Student: Our target is a dienelactone hydrolase domain-containing protein from Paenibacillaceae.

Its sequence is: MNNSSKALVIILHEIYGINDHINFFSDVIIKEGFDVLSPNLLQKESYSYDQEDKAYHYFMNEVGFDKSLDKVIQIINFNREKYDQIFIIGFSVGATIAWLSSEYGVDGIIGYYGSRIRNYIEIEPRCPTLLYFPRYEKSFNVLDLKRHLKSKKKTTVEIVEAEHGFMNPFYKTYNLEEYTKCIKYSIDFLRQIEEGTGIR

The starting design, a 77-residue minibinder, is: SVEKLKELLKKHGFDPKFIARLIDFLKRMANSDSKISDDQLKRFLSGYFFSFMGEEGQKILEENPELFEAAKEVIKQ

This is the structural model for those sequences.
């Protein structure tokens, strides 16, 4: 008889760093019975939401997706033997990093509003992958992105009638209705992978 | 007012760590430059309770208005 599996969820923050949103979400995931790691990809104190331009430029110029991916791979490798399953959940830039990580021995990923995924279409996920995009994105056509992602194996793409940041109860675009639907499906998605009934 | 909220939350099965985190979030909201409206607070609490108890959590909040009132008192500090 299999022992109860032990699962780790790596939570990847937005451009702002680790803040009340990430702590809130971590608590939710811990309540569901997962161990959680939330690496500080900025390696400094978080930015407030009124510092968006500063946070964005710091992430793009000093952090970058390549270094972030390297750090996530390092975390995966360090934890591989301690956990039967490793999942990644990311928000915004963190969702793009989760997408990039889907080729590196993780058991599932969930990405919320990873707009920069459009720059990494060549990625072929090797695990069940759930991506949420808000319909009201200003910088690109979300329907075009969904069309390009439709052919990816193991990948589910959902367009949500909301704005960027709809999962964040501390942000101006928070959408309670969409949050409750998405968090429920997200937890169910992870459960199905744990039970070996993952999404194809 | 903080102790009153803690007691009410314990009554409904929330553990001490979760309670402490919620109170911390509420205190940060109280110290924000922008004051949170009653509707915004209600939506935050509804989502928070849902996240930990599903629809039963939202029902607890709806059926026990003293929880919302206690949370409002924490924010007014």
């Amino acid at each position: 008889m299999n022992n109860s599996s032990k699962a780790l969820v790596i939570i990847l923050h937005e451009i702002y760093g680790i803040n009340d949103h990430i702590n809130f979400f971590s608590d939710v995931i811990i309540k569901e019975g997962f161990d959680v790691l939330s690496p500080n990809l900025l390696q400094k104190e978080s930015y407030s939401y009124d510092q968006e331009d500063k946070a964005y430029h710091y992430f793009m110029n000093e952090v970058g997706f390549d270094k972030s991916l390297d750090k996530v791979i390092q975390i995966i490798n360090f934890n591989r033997e301690k956990y039967d399953q490793i999942f990644i959940i990311g928000f915004s830039v963190g969702a793009t990093i989760a997408w990039l990580s889907s080729e590196y021995g993780v058991d599932g990923i969930i990405g919320y509003y990873g707009s920069r995924i459009r720059n990494y279409i060549e990625i072929e996920p090797r695990c069940p992958t759930l991506l949420y995009f808000p319909r009201y994105e200003k910088s690109f056509n979300v329907l075009d992105l969904k069309r390009h992602l439709k052919s990816k194996k193991k990948t589910t793409v959902e367009i949500v009638e909301a704005e960027h940041g709809f999962m964040n109860p501390f942000y101006k675009t928070y959408n309670l209705e969409e949050y409750t639907k998405c968090i429920k499906y997200s937890i169910d998605f992870l459960r199905q992978i744990e039970e070996g009934t993952g999404i194809r | 007012s903080v102790e009153k909220l803690k007691e009410l939350l314990k009554k409904h099965g929330f553990d001490p760590k979760f309670i402490a985190r919620l109170i911390d979030f509420l205190k940060r909201m109280a110290n924000s430059d922008s004051k949170i409206s009653d509707d915004q607070l209600k939506r935050f609490l509804s989502g928070y309770f849902f996240s930990f108890m599903g629809e039963e959590g939202q029902k607890i909040l709806e059926e026990n208005p003293e929880l919302f009132e206690a949370a409002k008192e924490v924010i007014k500090q």

What site does it cover?

Tutor: A mostly helical surface. The target offers hydrophobic side chains, including Phe24, Val28, Leu176 and Ile183, with Pro169 and Phe170 on a loop, alongside charged Asp20, Asp27 and Lys31. The binder meets them with its second and third helices. Every structure and every statement about binding here comes from computation, not measurement.

Student: With that design as the parent, what does Arg21Tyr + Phe25Glu do?

Tutor: Computed binding goes down. In helix 2, Arg21 forms a salt bridge with target Asp27, while Phe25 lies against target Asp20, Asn23, Phe24 and Phe170. Tyr21 trades the bridge for contact with target Ile30, and Glu25 puts negative charge near both aspartates. Binder Arg28 also loses its bridge to Asp20. Repulsion and lost packing probably outweigh new contacts from binder Ile36 and Gln40 to Phe170, though neither substitution is isolated.

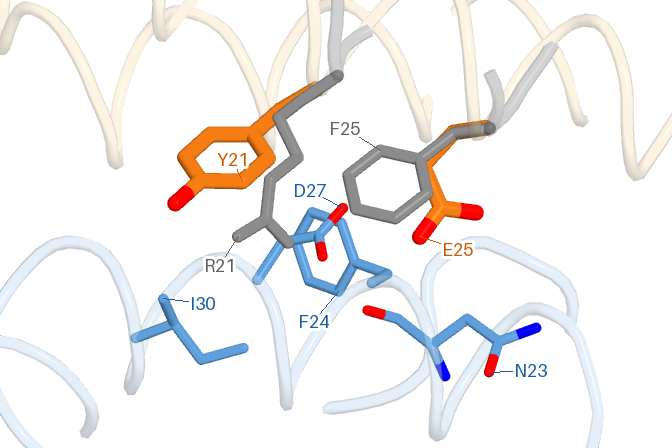
Arg21Tyr + Phe25Glu near target Asn23, Phe24, Asp27 and Ile30, with the old binder overlaid on the new pose, old side chains gray, new ones orange and target residues blue. These views use one predicted model apiece and draw its polar contacts as dashes; a bond that most other predictions lack is treated as absent in the text.

Student: What about Ser46Ala?

Tutor: Predicted affinity rises, and this mutant becomes the parent. Both side chains rest against target Leu176 from helix 3, so the contacts alone don't explain the gain. Alanine may suit that nonpolar neighbor better, and it generally favors helices.

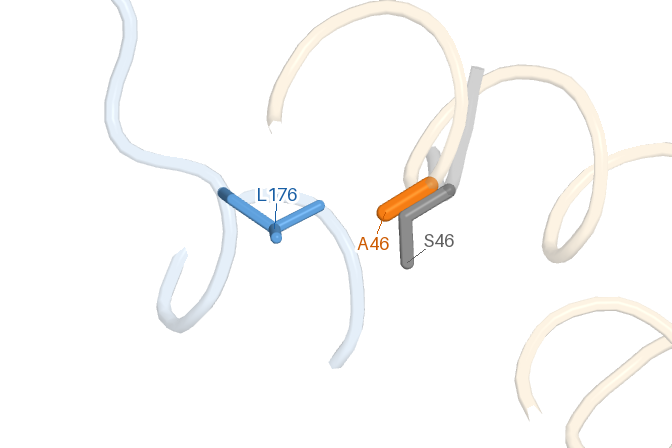
Ser46Ala beside target Leu176.

Student: And Ala46Ser + Ser51Gly?

Tutor: A large predicted loss, with no reliable placement of the binder. In the parent, Ala46 touches target Leu176, while Ser51, also in helix 3, touches target Val28 and hydrogen-bonds to Tyr179. Glycine removes that side chain and may loosen the helix, plausibly adding to the cost of undoing Ser46Ala.

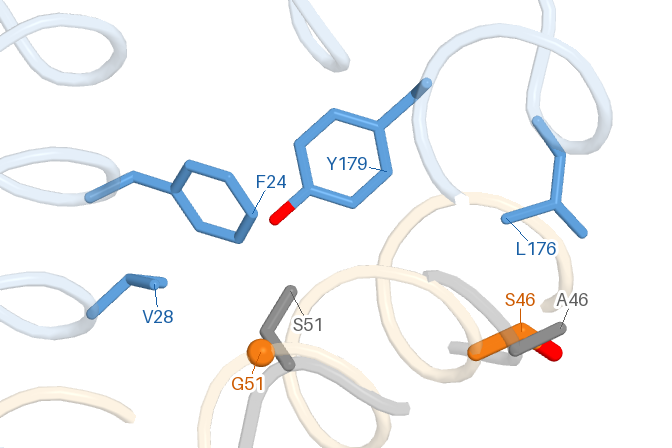
Ala46Ser + Ser51Gly with target Phe24, Val28, Leu176 and Tyr179.

Student: How does Met29Gln fare?

Tutor: Computed binding drops sharply. Met29 reaches from helix 2 to target Phe170, whereas glutamine finds no lasting partner. Binder Phe25 also loses its packing against target Asp20 and Phe24, as does Arg28 against Asp20. A polar amide seems a poor replacement for methionine in this hydrophobic cluster.

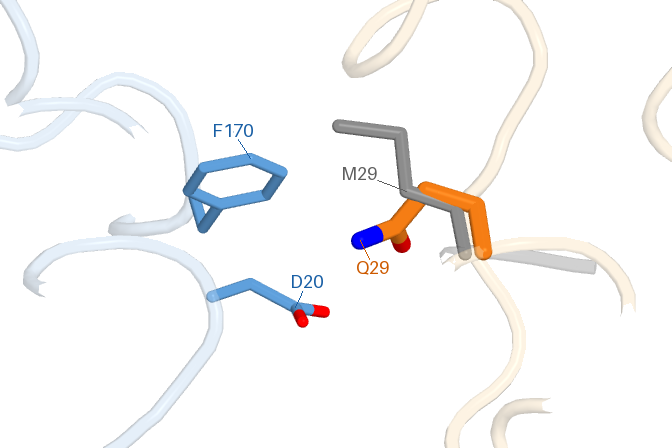
Met29Gln with target Asp20 and Phe170, the old binder overlaid on the new pose.

Student: What happens with Tyr48His + Phe50Trp?

Tutor: This mutant is expected to be a much weaker binder. In helix 3, the parent's Tyr48 meets target Phe24, and its Phe50 meets target Thr180 and Ile183. The mutant's pose is too uncertain to describe. Histidine may be too polar or tryptophan too bulky, but their effects can't be separated.

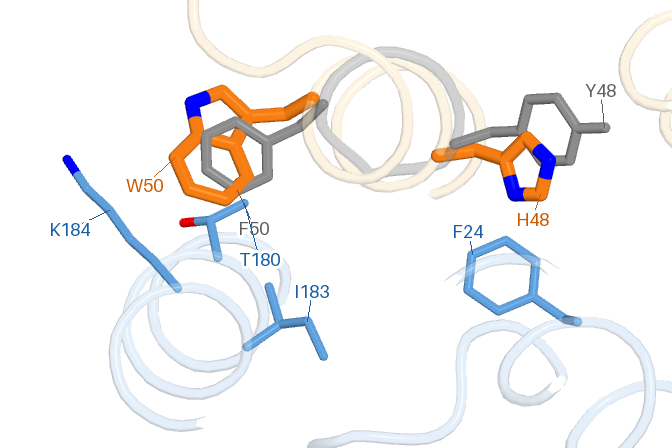
Tyr48His + Phe50Trp overlaid on the parent's pose, with target Phe24, Thr180, Ile183 and Lys184.

Student: And Phe18Tyr + Arg43Lys?

Tutor: A predicted gain, and both substitutions carry forward. Phe18, in helix 2, only grazes target Asp27 and Lys31, while tyrosine settles against them. In helix 3, Lys43 keeps arginine's contact with target Leu176 and adds Tyr174. Either improvement in packing, or both, could be responsible.

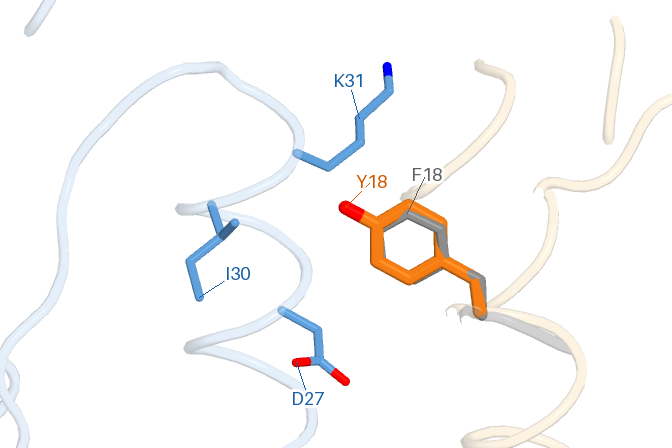
Phe18Tyr beside target Asp27, Ile30 and Lys31.

Student: What does Phe44Tyr do?

Tutor: Predicted affinity falls steeply. In this parent, Phe44 of helix 3 nestles among target Phe24, Pro169 and Phe170. Tyrosine loses Phe24, and the disturbance spreads: binder Phe25, Arg28 and Met29 lose packing against target Phe24, Asp20 and Phe170, respectively. The cluster probably has no room or polar partner for a hydroxyl.

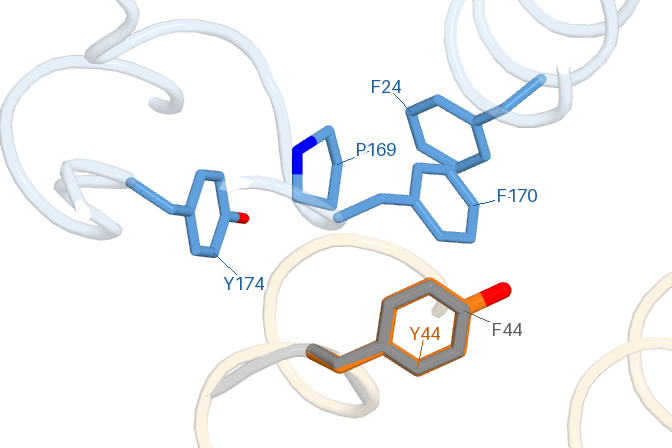
Phe44Tyr among target Phe24, Pro169, Phe170 and Tyr174.

Student: How about Arg28Ser + Ser34Glu?

Tutor: The pair is predicted to be tolerated, without benefit, so the parent stays. In helix 2, Ser28 replaces arginine's packing and salt bridge to target Asp20 with a hydrogen bond. Binder position 34, in a loop, has no stable target contact either way.

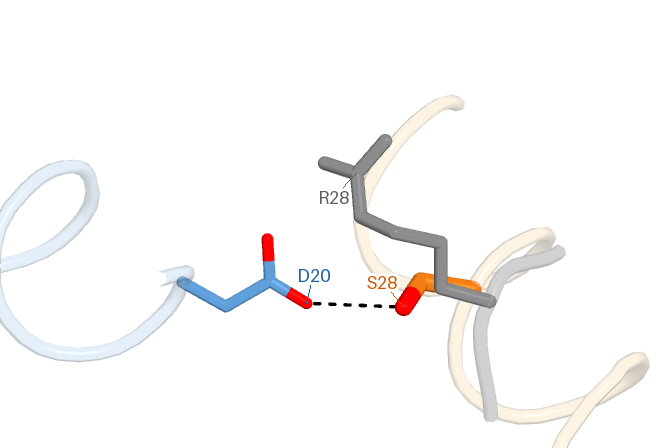
Arg28Ser beside target Asp20.

Student: And Arg28Ser alone?

Tutor: Computed binding is about the same. Serine again hydrogen-bonds to target Asp20, which may compensate for the missing bridge. Alternatively, the bridge may contribute little, as is common when water competes for the charges.

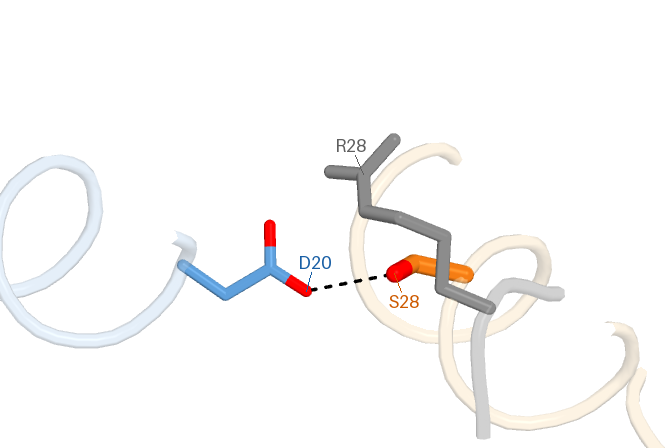
Arg28Ser with target Asp20.

Student: What about Glu55Asp?

Tutor: Predicted affinity holds steady. Glu55, in helix 4, just brushes target Lys184, and the shorter aspartate has no persistent contact. Despite the opposite charges, that encounter seems to matter little.

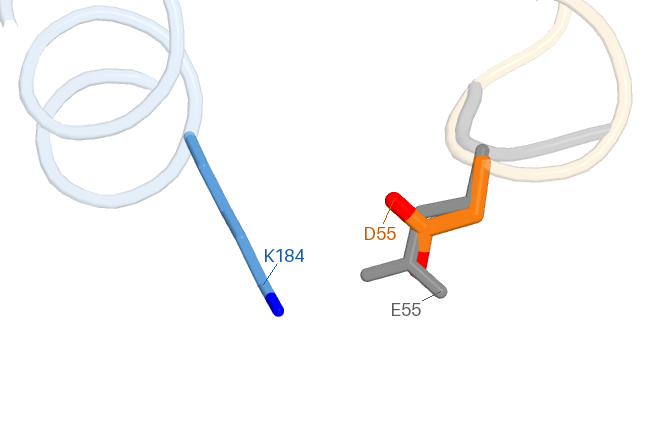
Glu55Asp near target Lys184.

Student: How does Tyr18Trp fare?

Tutor: Computed binding goes up, making this the new parent. Tryptophan keeps tyrosine's contacts with target Asp27 and Lys31 and also reaches Ile30. Its larger ring system probably covers more nonpolar surface on that target helix, including the hydrocarbon stem of the lysine.

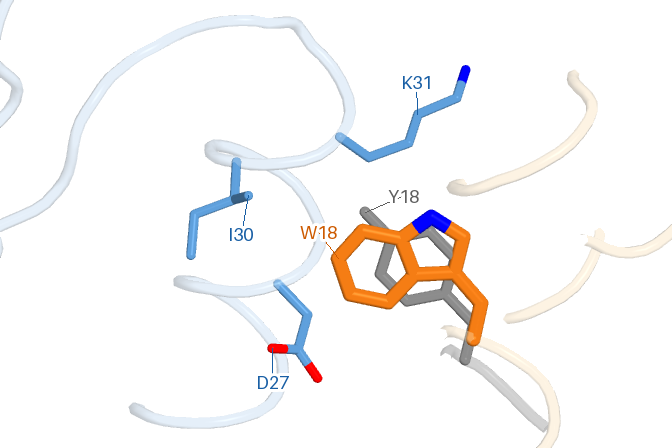
Tyr18Trp beside target Asp27, Ile30 and Lys31.

Student: And Ser34Glu on this parent?

Tutor: There is no appreciable predicted change. Neither serine nor glutamate engages the target consistently from this loop, so the added charge presumably has little to act on.

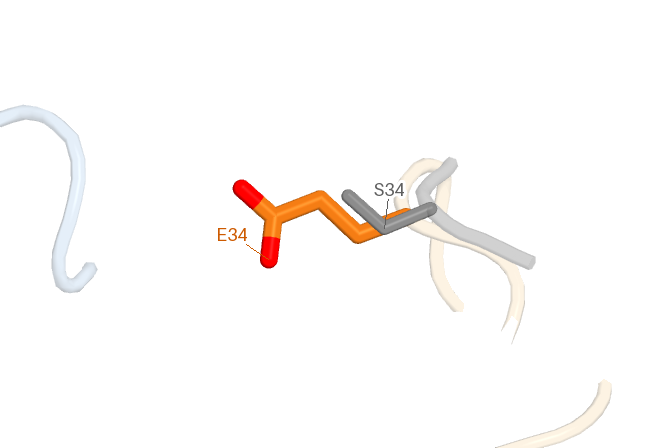
Ser34Glu, with no target residue near enough to draw.

Student: What happens with Phe44Leu?

Tutor: It is predicted to be severely damaging. Leucine still touches target Pro169 and Phe170 but loses Phe24, and binder Met29 comes away from Phe170. Tyrosine loses those same contacts, which suggests that neither hydrophobicity nor aromaticity alone is enough: the site seems to need phenylalanine's particular shape.

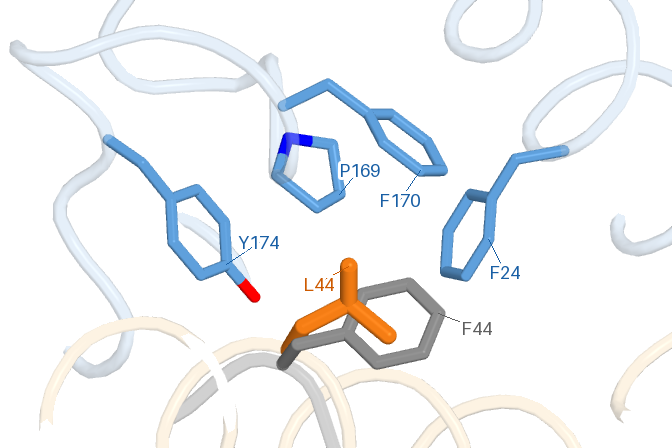
Phe44Leu among target Phe24, Pro169, Phe170 and Tyr174.

Student: What about Trp18Tyr + Lys43Ala?

Tutor: This mutant is expected to be a weaker binder. Tyr18 gives up target Ile30 while retaining Asp27 and Lys31, and Ala43 touches target Tyr174 just as lysine does. Reversing Tyr18Trp probably explains at least part of the loss, leaving alanine's own effect unresolved.

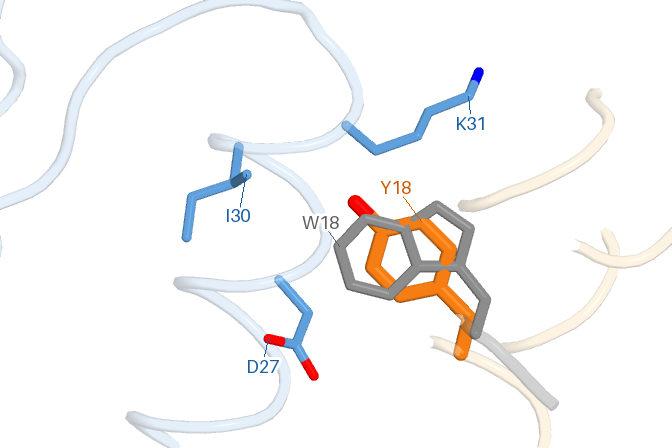
Trp18Tyr beside target Asp27, Ile30 and Lys31.

Student: What does Arg28Ser do with Trp18 in place?

Tutor: Predicted affinity is essentially unchanged. The salt bridge to target Asp20 again gives way to a hydrogen bond, and the parent keeps its arginine.

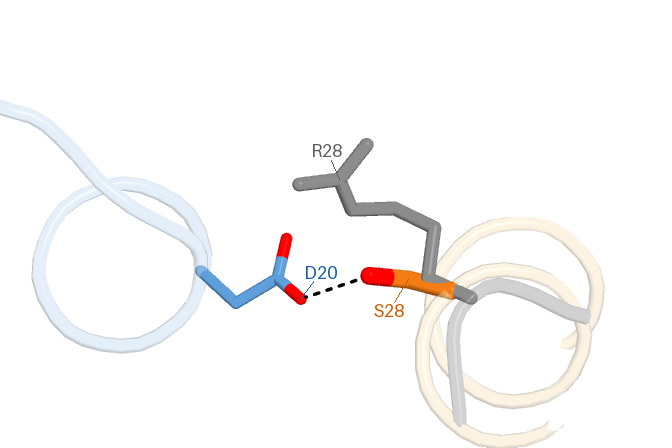
Arg28Ser next to target Asp20.

Student: And Ser1Gly?

Tutor: Computed binding stays level. This is the binder's N-terminal residue, and neither version makes sustained contact with the target.

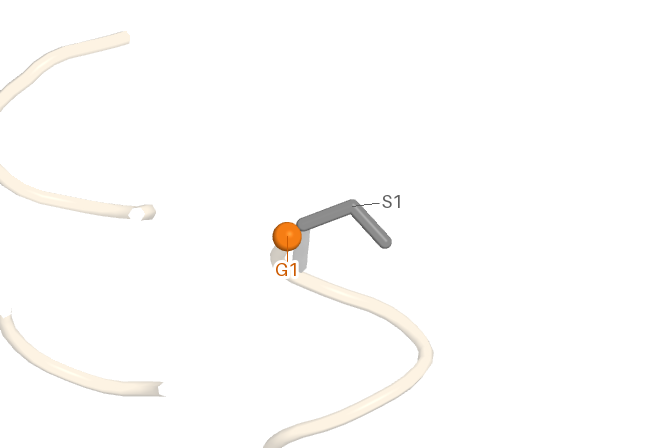
Ser1Gly, with no target residue within drawing range.

Student: How about Arg28Ser + Ile36Val?

Tutor: Neither a predicted gain nor a loss. Ser28 makes its usual hydrogen bond to target Asp20 in place of the bridge. Valine trims a binder loop side chain that has no regular target partner before or after.

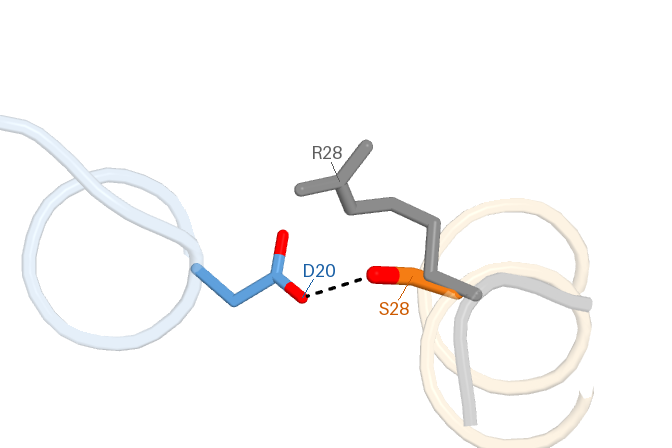
Arg28Ser and target Asp20.

Student: What does Asp39Glu do?

Tutor: It is predicted to be neutral, and the parent stands. Although position 39 belongs to the binder's helix 3, neither acid holds a contact with the target, and the charge is conserved.

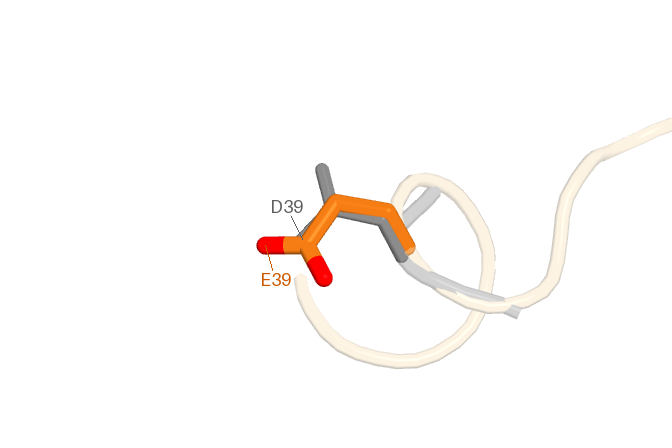
Asp39Glu, with no target residue close enough to show.

Student: Which design is best overall?

Tutor: The one carrying Phe18Trp + Arg43Lys + Ser46Ala. It is expected to be a much stronger binder than the starting design, and its interface is modelled with confidence.

Its sequence is: SVEKLKELLKKHGFDPKWIARLIDFLKRMANSDSKISDDQLKKFLAGYFFSFMGEEGQKILEENPELFEAAKEVIKQ

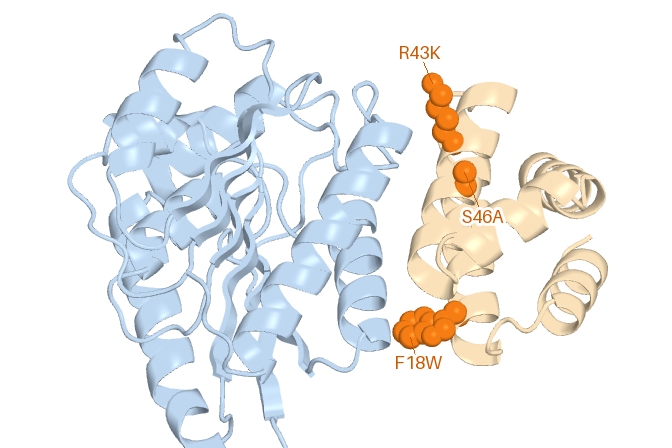
The whole final complex, with the target pale blue, the binder pale orange and the side chains that differ from the start as orange spheres.

Student: So what does this target want from a binder?

Tutor: The predictions favor a closely fitted hydrophobic cluster, with binder Phe25, Met29, Phe44 and Tyr48 gathered around target Phe24, Pro169 and Phe170. The evidence is clearest for phenylalanine at 44 and methionine at 29. They also favor a broad aromatic, tryptophan, at 18 across target Asp27, Ile30 and Lys31, and a small nonpolar alanine at 46 against target Leu176.

The best design also has Arg21 paired with target Asp27, Lys43 on target Tyr174, Phe50 against target Thr180, Ile183 and Lys184, Ser51 bonded to target Tyr179, and Phe52 over target Asp27, Val28 and Lys31, although no single substitution isolates their contributions. Binder position 28 accepts arginine or serine opposite target Asp20, and the substitutions at 1, 34, 36, 39 and 55 make little computed difference.

The predictions argue against reshaping Phe44 or putting a polar amide at 29. More tentatively, because the evidence comes from pairs, they discourage an acid at 25 near the target's aspartates, removing Arg21, glycine at 51, and histidine at 48 together with tryptophan at 50.